Student: An arginine on one of the target's helices, sharing a face with two glutamates, stands out at this site. The target is an MPN domain-containing protein from Erythrobacteraceae, and the binder is a nanobody.

Target: MADHLSPLIGVEAEDVAGHLIARFGTIARALEASPEALEVTLADFSTAATKICAARNLMKFAGNEKLVGCEVQPDDVGLHEHLRSKLNNPVEERMHAVFLDRANMYLSSETVARGSSSGLLLRIRHLVHRALDLGASKLLIAHNHPSGDCTPSQADRTSTEKFVEIAGALDLEIVDHLIVSTDGTFSLKQGRKL

Starting binder: EVQLVESGGGLVQAGGSLRLSCAASGSTFNPGEQRWYRQAPGKQRELVASIRTDGSTDYVDSVKGRFTISRDNAENTLYLQMNSLKPEDTAVYYCWDRGIWNRDTEYWGQGTQVTVSS

Structure prediction before any mutation:
């Protein structure tokens, strides 16, 4: 662990790793922490929080770059890496949308918080509006399960059915809905783990 | 390609029970709303029971309390438990499925015969 931080942090890497693990449990969880939480946790290490945030932002940009100019399919390794970088949140569920043209070519992507059931229609309306703005014909959606189990809930199935119904009425195809967890990735369209 | 295959039909005496199964063969398929229909000789096909994606169910009045629709999403199998069978339940029973995706696509099984003797 400290060996991976040493090129970025320098001689304090072991102490920084210890503080991150003590506060967040894993490095993966630490990378999802707010800049403010990292600054508090690493207050005794003058630039460590800044360097970790910069590394996180670089990985985020690199993840998006891997999809640019590419055809996207639900079982692509590049897509799964992209989804893991956007949905690695141990505390809350987030929803990620990948906007595609008619030829399955990547146009853009966006992560939104996955709120209560009362917010479902607002999320659908937002994503449909974004798809129309981008000229997207297709949408791939994903969310995470912080529990680590990618098995769909009944609410996941019901919300997906409604999303597919609404999008389809507007000629926007939902290509798949993927559930991402540490256990793996589940495809709601195929009804199985990938 | 997805095909629905019914099983569990047969001849049974009045008052008896049967359990019908409907399984998807071929590619994996994530079902949405699922239904059982039946068609008696010389009659139109009628809805018997339905189960929606949220798990809620509906039944035709003639089978309420006697028939139970259920499903196993892990095995992608739909069931119809038929108790207290009557001769008027004699029909070919069909499963029907409309997946979550492509709402214009409906899937039908080929049917299984249920015959209830008096």
């Amino acid at each position: 662990m400290a060996d991976h931080l040493s090129p970025l942090i320098g001689v304090e890497a072991e102490d920084v790793a210890g503080h991150l693990i003590a506060r967040f449990g894993t490095i993966a969880r630490a990378l999802e922490a707010s800049p403010e939480a990292l600054e508090v946790t690493l207050a005794d290490f003058s630039t460590a929080a800044t360097k970790i945030c910069a590394a996180r932002n670089l990985m985020k940009f690199a993840g998006n770059e891997k999809l640019v100019g590419c055809e996207v399919q639900p079982d692509d390794v590049g897509l799964h890496e992209h989804l893991r970088s956007k949905l690695n949140n141990p505390v809350e569920e987030r929803m990620h949308a990948v906007f595609l043209d008619r030829a399955n070519m990547y146009l853009s992507s966006e992560t939104v918080a996955r709120g209560s059931s009362s917010g479902l229609l607002l999320r659908i309306r937002h994503l449909v509006h974004r798809a129309l703005d981008l000229g997207a014909s297709k949408l791939l959606i994903a969310h995470n399960h912080p529990s680590g189990d990618c098995t769909p809930s009944q609410a996941d199935r019901t919300s997906t059915e409604k999303f597919v119904e609404i999008a389809g009425a507007l000629d926007l195809e939902i290509v798949d809905h993927l559930i991402v967890s540490t256990d793996g990735t589940f495809s709601l369209k195929q009804g199985r783990k990938l | 390609e997805v095909q629905l295959v019914e099983s569990g039909g047969g001849l049974v005496q009045a008052g008896g029970s049967l359990r019908l199964s409907c399984a998807a063969s071929g590619s994996t398929f994530n079902p949405g709303e699922q239904r059982w229909y039946r068609q008696a000789p010389g009659k139109q096909r009628e809805l018997v029971a339905s189960i929606r994606t949220d798990g809620s169910t509906d039944y035709v009045d003639s089978v309420k309390g006697r028939f139970t629709i259920s499903r196993d999403n892990a095995e992608n199998t739909l069931y119809l438990q038929m108790n207290s069978l009557k001769p008027e339940d004699t029909a070919v029973y069909y499963c029907w499925d409309r997946g979550i995706w492509n709402r214009d696509t409906e899937y039908w099984g080929q049917g299984t015969q249920v015959t209830v003797s008096s």

Tutor: That arginine is R157. Numbering is sequential along each chain, with no antibody scheme; here, residues above 150 are the target's and the rest the binder's. Every structure and outcome we discuss is computed, with no experimental check.

Student: The first trial changes G to Q at position 32 and W to D at position 101. G32 grazes E161, while W101, in CDR3, lies against T160, V164, D176, L188 and K189 and hydrogen-bonds to the I174 backbone. Better or worse than the start?

Tutor: Worse, with no reliable placement predicted. Aspartate probably cannot replace a broad ring, especially beside D176, though Q32 may contribute.

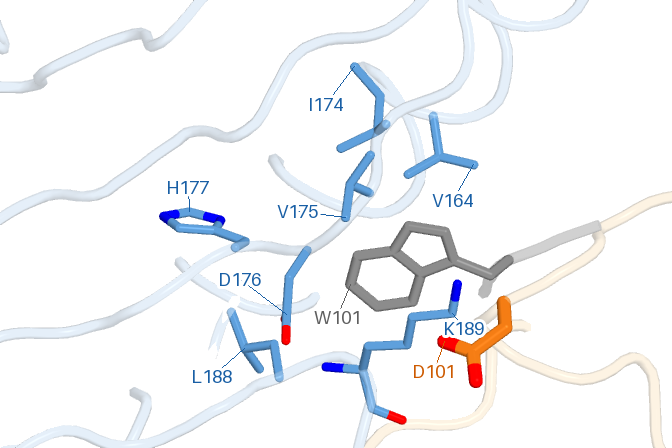
W to D at position 101, overlaid on the earlier pose near V164, D176 and L188, with the old side chain gray, the new orange and target residues blue. Only one of the repeated predictions is pictured each time, with dashes for its possible hydrogen bonds; a bond that most other predictions lack is treated as absent in the text.

Student: Next come T to I at position 53 and I to V at position 100. T53, in CDR2, touches R157 and hydrogen-bonds to E161; I100 contacts T160, E161 and V164. Does the hold strengthen?

Tutor: No, predicted binding weakens and the pose is uncertain. Isoleucine lacks the hydroxyl that likely serves E161.

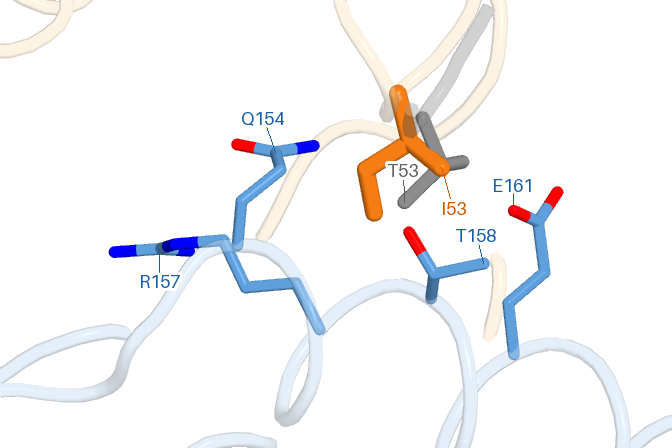
T to I at position 53, with R157 and E161.

Student: Take D to Y at position 54, which brushes Q154 and T158, and I to L at position 100, beside V164. Is binding preserved, improved or reduced?

Tutor: Reduced, the prediction says, without a dependable pose. Tyrosine's bulk or leucine's different branching could be responsible.

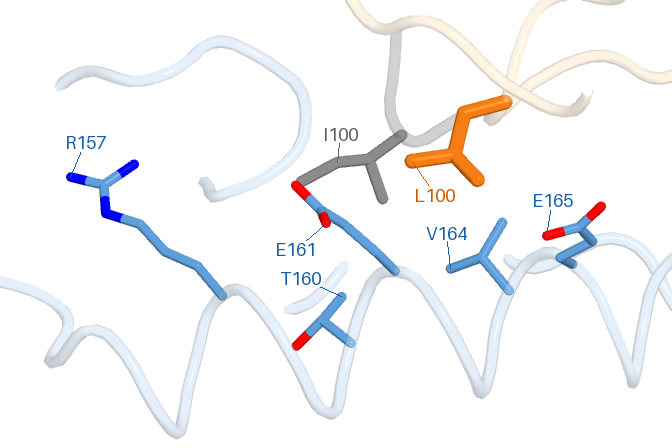
I to L at position 100, with T160, E161 and V164.

Student: Would you order T to Y at position 53 with R to S at position 103? T53 bonds to E161, and R103 rests on E165.

Tutor: Predicted binding drops, and no pose is convincing. The ring may crowd the helix, while serine gives up a positive charge near a glutamate.

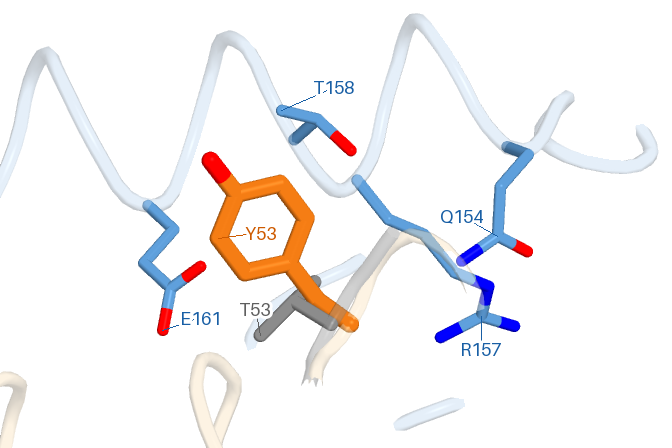
T to Y at position 53, overlaid on the earlier pose beside R157 and E161.

Student: Do I to V at position 100 and R to E at position 103, at the V164 and E165 contacts, tighten things?

Tutor: No, computed binding is weaker and the placement unclear. E103 might repel E165.

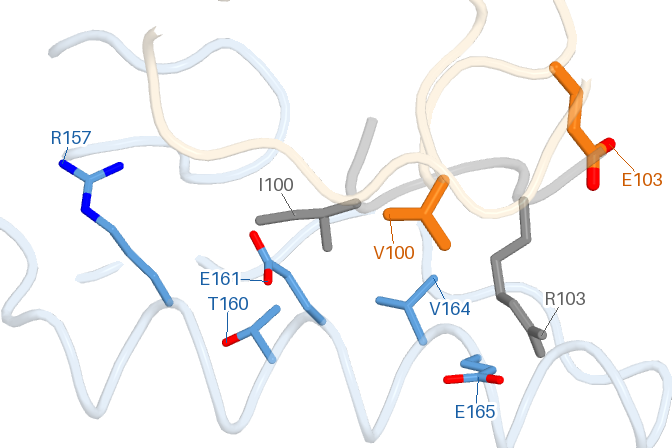
I to V at position 100 and R to E at position 103, with V164 and E165.

Student: What about N to A at position 30 and G to L at position 55? N30, in CDR1, hydrogen-bonds to R157 and the L188 backbone and touches G191; G55 skims Q154.

Tutor: Predicted binding improves greatly, making this the running best. Yet A30 only grazes L188, and L55 only grazes Q154. The contacts don't explain the gain, and neither mutation can claim it alone.

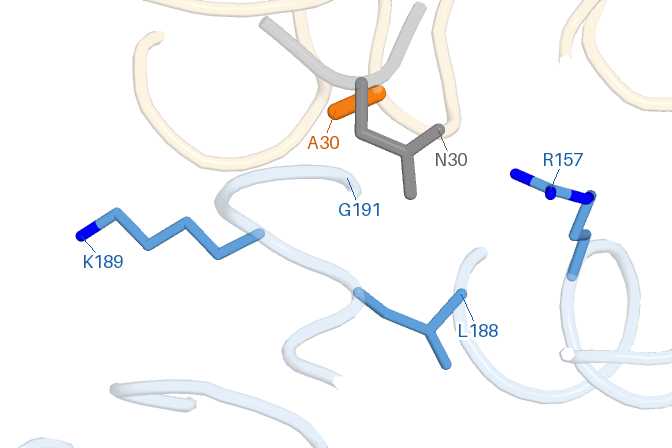
N to A at position 30, with R157, L188 and G191.

Student: From there, L to F at position 55 and R to L at position 103. L55 brushes Q154, and R103 now just brushes V164 and E165. Better or worse?

Tutor: Worse, as modelled. F55 sits more fully against Q154, but L103 loses touch with the target. Perhaps the lost charge outweighs the added packing.

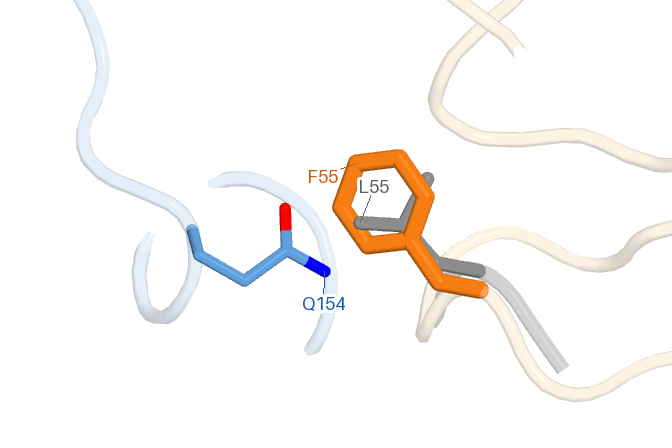
L to F at position 55, with Q154.

Student: Try D to T at position 54, L to Q at position 55 and W to T at position 101. The first two skim Q154; the tryptophan spans V164 to L188. A stronger hold?

Tutor: No, a far weaker one is predicted, with no trustworthy pose. Losing the ring's broad surface is my main suspect.

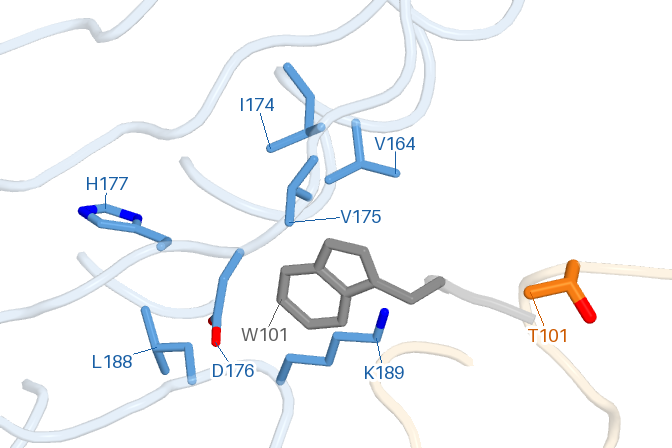
W to T at position 101, overlaid on the earlier pose near V164, I174 and L188.

Student: How does binding fare with P to G at position 31, which leans on R157, and D to E at position 54, near Q154 and T158?

Tutor: It is sharply reduced in the prediction, and the pose is unresolved. Glycine may loosen CDR1, or the longer acid may fit poorly.

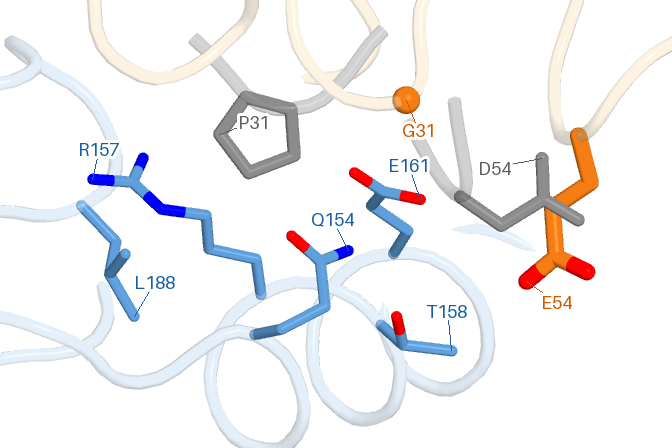
P to G at position 31 and D to E at position 54, with Q154, R157 and T158.

Student: Is it worth ordering A to Y at position 30, D to S at position 54 and R to G at position 103? The old residues lightly touch L188, Q154 and E165, respectively.

Tutor: Expected binding is far worse, with no clear placement. Tyrosine may be too large there, but any of these mutations could matter.

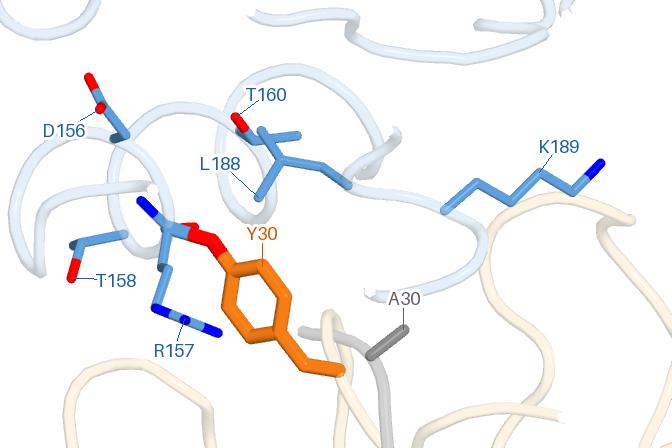
A to Y at position 30, with R157 and L188.

Student: Now T to S at position 53 and L to G at position 55. T53 lies against R157 and T158, bonding to E161 and, through backbone, to Q154, which L55 grazes. Does the grip strengthen?

Tutor: No, it is predicted to weaken greatly, leaving no firm pose. Serine keeps the hydroxyl, so threonine's methyl may matter, or the leucine may.

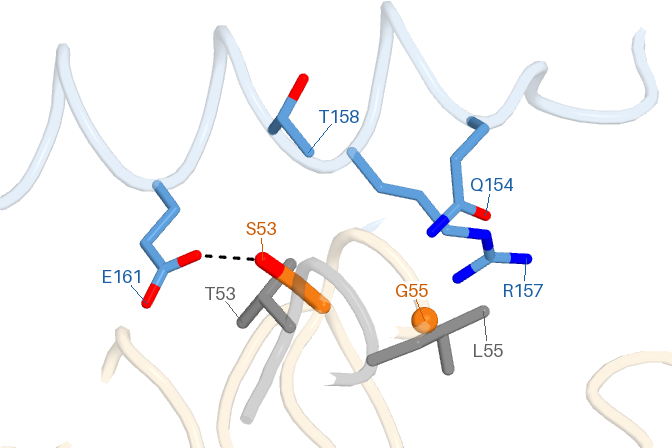
T to S at position 53 and L to G at position 55, with Q154, R157 and E161.

Student: Is binding preserved after D to S at position 54 and R to E at position 103, light contacts near T158 and E165?

Tutor: Computed binding is much reduced and the pose doubtful. Repulsion from E165 is again plausible, as is some role for D54 in shaping its loop.

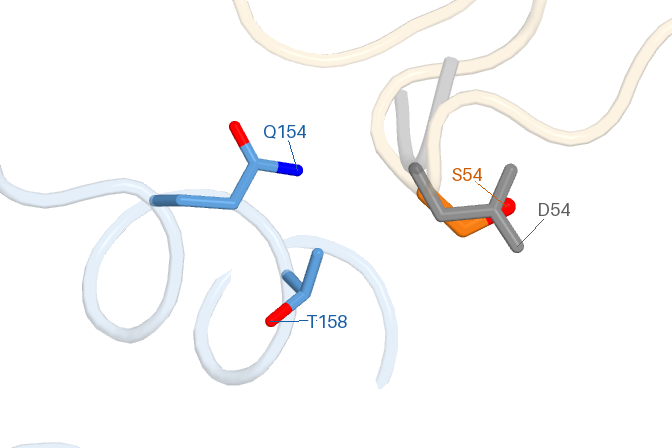
D to S at position 54, with Q154 and T158.

Student: And D to S at position 54, near Q154, with W to Q at position 101, which covers V164 and L188: better or worse?

Tutor: Far worse by prediction, with no settled placement. Glutamine can donate a hydrogen bond but probably cannot match the ring's packing; S54 clouds the blame.

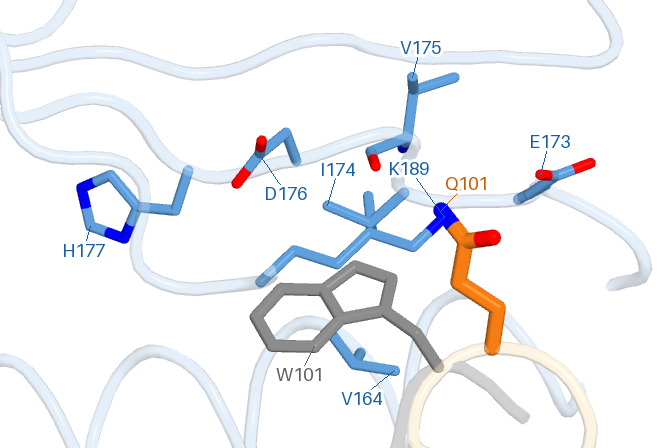
W to Q at position 101, overlaid on the earlier pose near V164, I174 and D176.

Student: Consider P to I at position 31, G to D at position 99 and I to V at position 100. P31 meets R157, G99 has no lasting contact, and I100 meets T160, E161 and V164. Any stronger?

Tutor: Yes, predicted binding strengthens, and this becomes the running best. I31 reaches R157, T160, E161 and L188, V100 keeps only V164, and D99 stays clear. W101 trades its I174 hydrogen bond for packing, and T53 stops packing against E161. Perhaps I31 takes over surface that position 100 vacates.

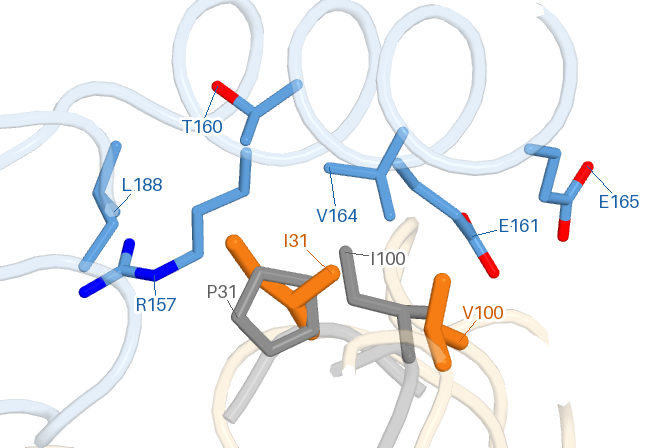
P to I at position 31 and I to V at position 100, with R157, T160, V164 and L188.

Student: What follows from A to G at position 30, now grazing R157, and I to T at position 31, giving up that wide-reaching isoleucine?

Tutor: Predicted binding is roughly preserved, so the running best stays. G30 still grazes R157, and T31 keeps only R157. T28 swaps its Q190 and G191 contacts for a hydrogen bond to the K189 backbone, which may compensate.

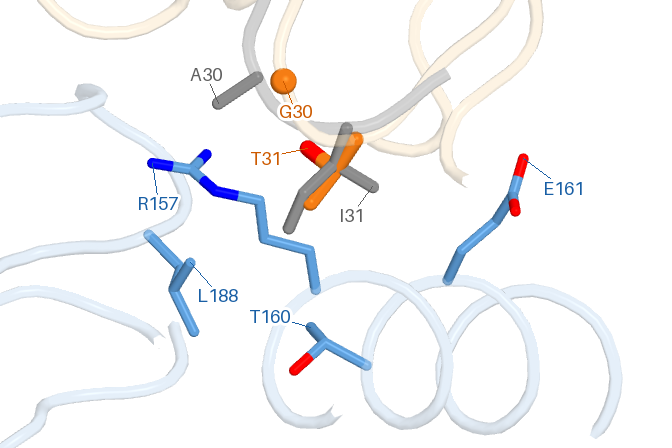
I to T at position 31 and A to G at position 30, with R157 and L188.

Student: Should I order I to P at position 31 with V to I at position 100? I31 stretches from R157 to L188, and V100 sits on V164.

Tutor: Modelled binding drops steeply. P31 touches T160 and E161 but misses R157 and L188; I100 touches E161 and V164. D99 remains, so the earlier gain seems to need I31, V100 or both.

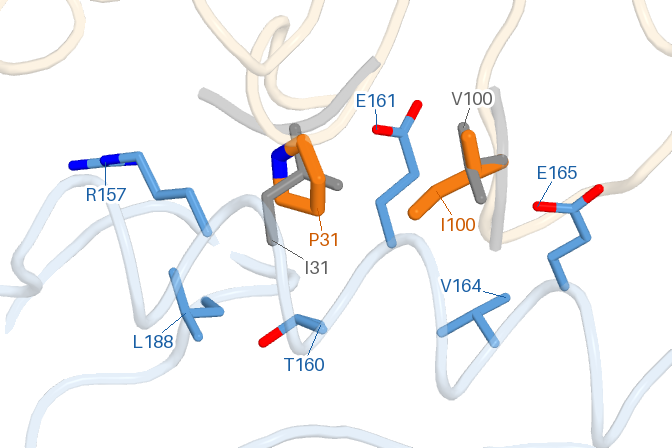
I to P at position 31 and V to I at position 100, with R157, E161 and V164.

Student: Do Q to N at position 34 and D to G at position 104 strengthen the hold? Neither old residue keeps a target contact.

Tutor: Yes, predicted binding improves, giving a new running best. Neither new residue engages the target, and T28 loses G191, so contacts offer no explanation. Loop shape or reduced negative charge might.

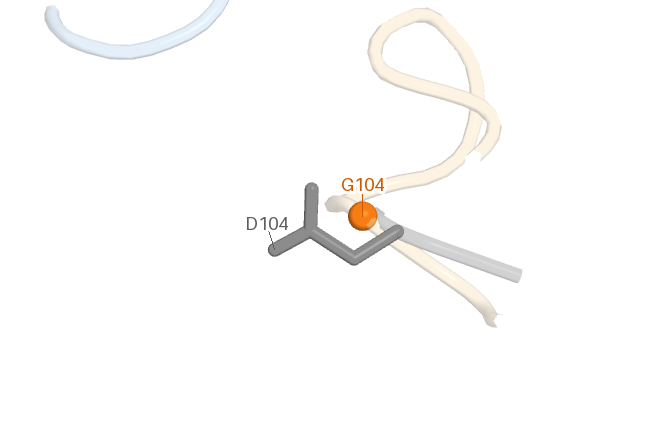
D to G at position 104, with no target residue close enough to draw.

Student: Then I to D at position 31, against R157, T160, E161 and L188, plus D to T at position 54, skimming Q154 and T158. Preserved, improved or reduced?

Tutor: Greatly reduced in the prediction, with no credible pose. Despite nearby R157, aspartate probably suits L188 and E161 poorly, though T54 may share the blame.

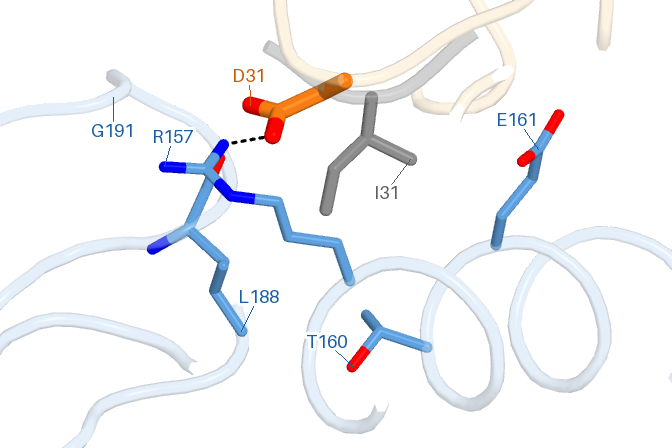
I to D at position 31, with R157, E161 and L188.

Student: Which design is best overall?

Tutor: The one carrying A30, I31, N34, L55, D99, V100 and G104. Its modelled interface is confident, and its predicted binding far exceeds the start's.

Final binder: EVQLVESGGGLVQAGGSLRLSCAASGSTFAIGENRWYRQAPGKQRELVASIRTDLSTDYVDSVKGRFTISRDNAENTLYLQMNSLKPEDTAVYYCWDRDVWNRGTEYWGQGTQVTVSS

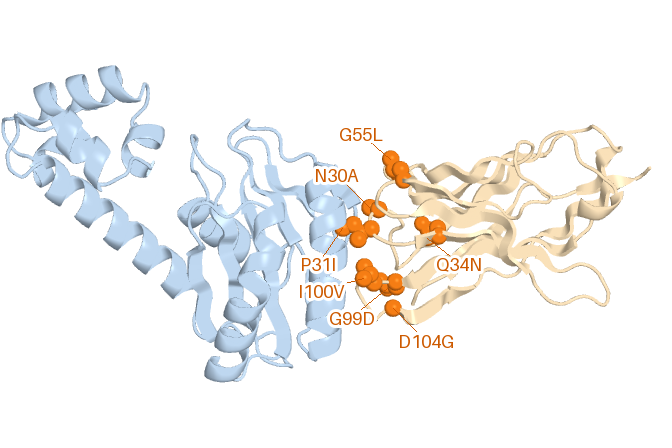
The whole final complex, target pale blue and binder pale orange, with side chains that differ from the start as orange spheres.

Student: So what does this target want?

Tutor: The predictions favor tryptophan at 101, covering T160, V164, I174, D176, L188 and K189, with valine at 100 against V164 and E165. They favor an uncharged, branched residue at 31 against R157, a small one at 30, and threonine at 53 bonding to Q154 and E161. At the edges, T28 rests on K189 and Q190, and R98 forms a salt bridge with E165.

They disfavor small polar replacements for W101, an acid at 31, and replacing T53, D54 or R103. All those mutations came with others, so each warning is an inference.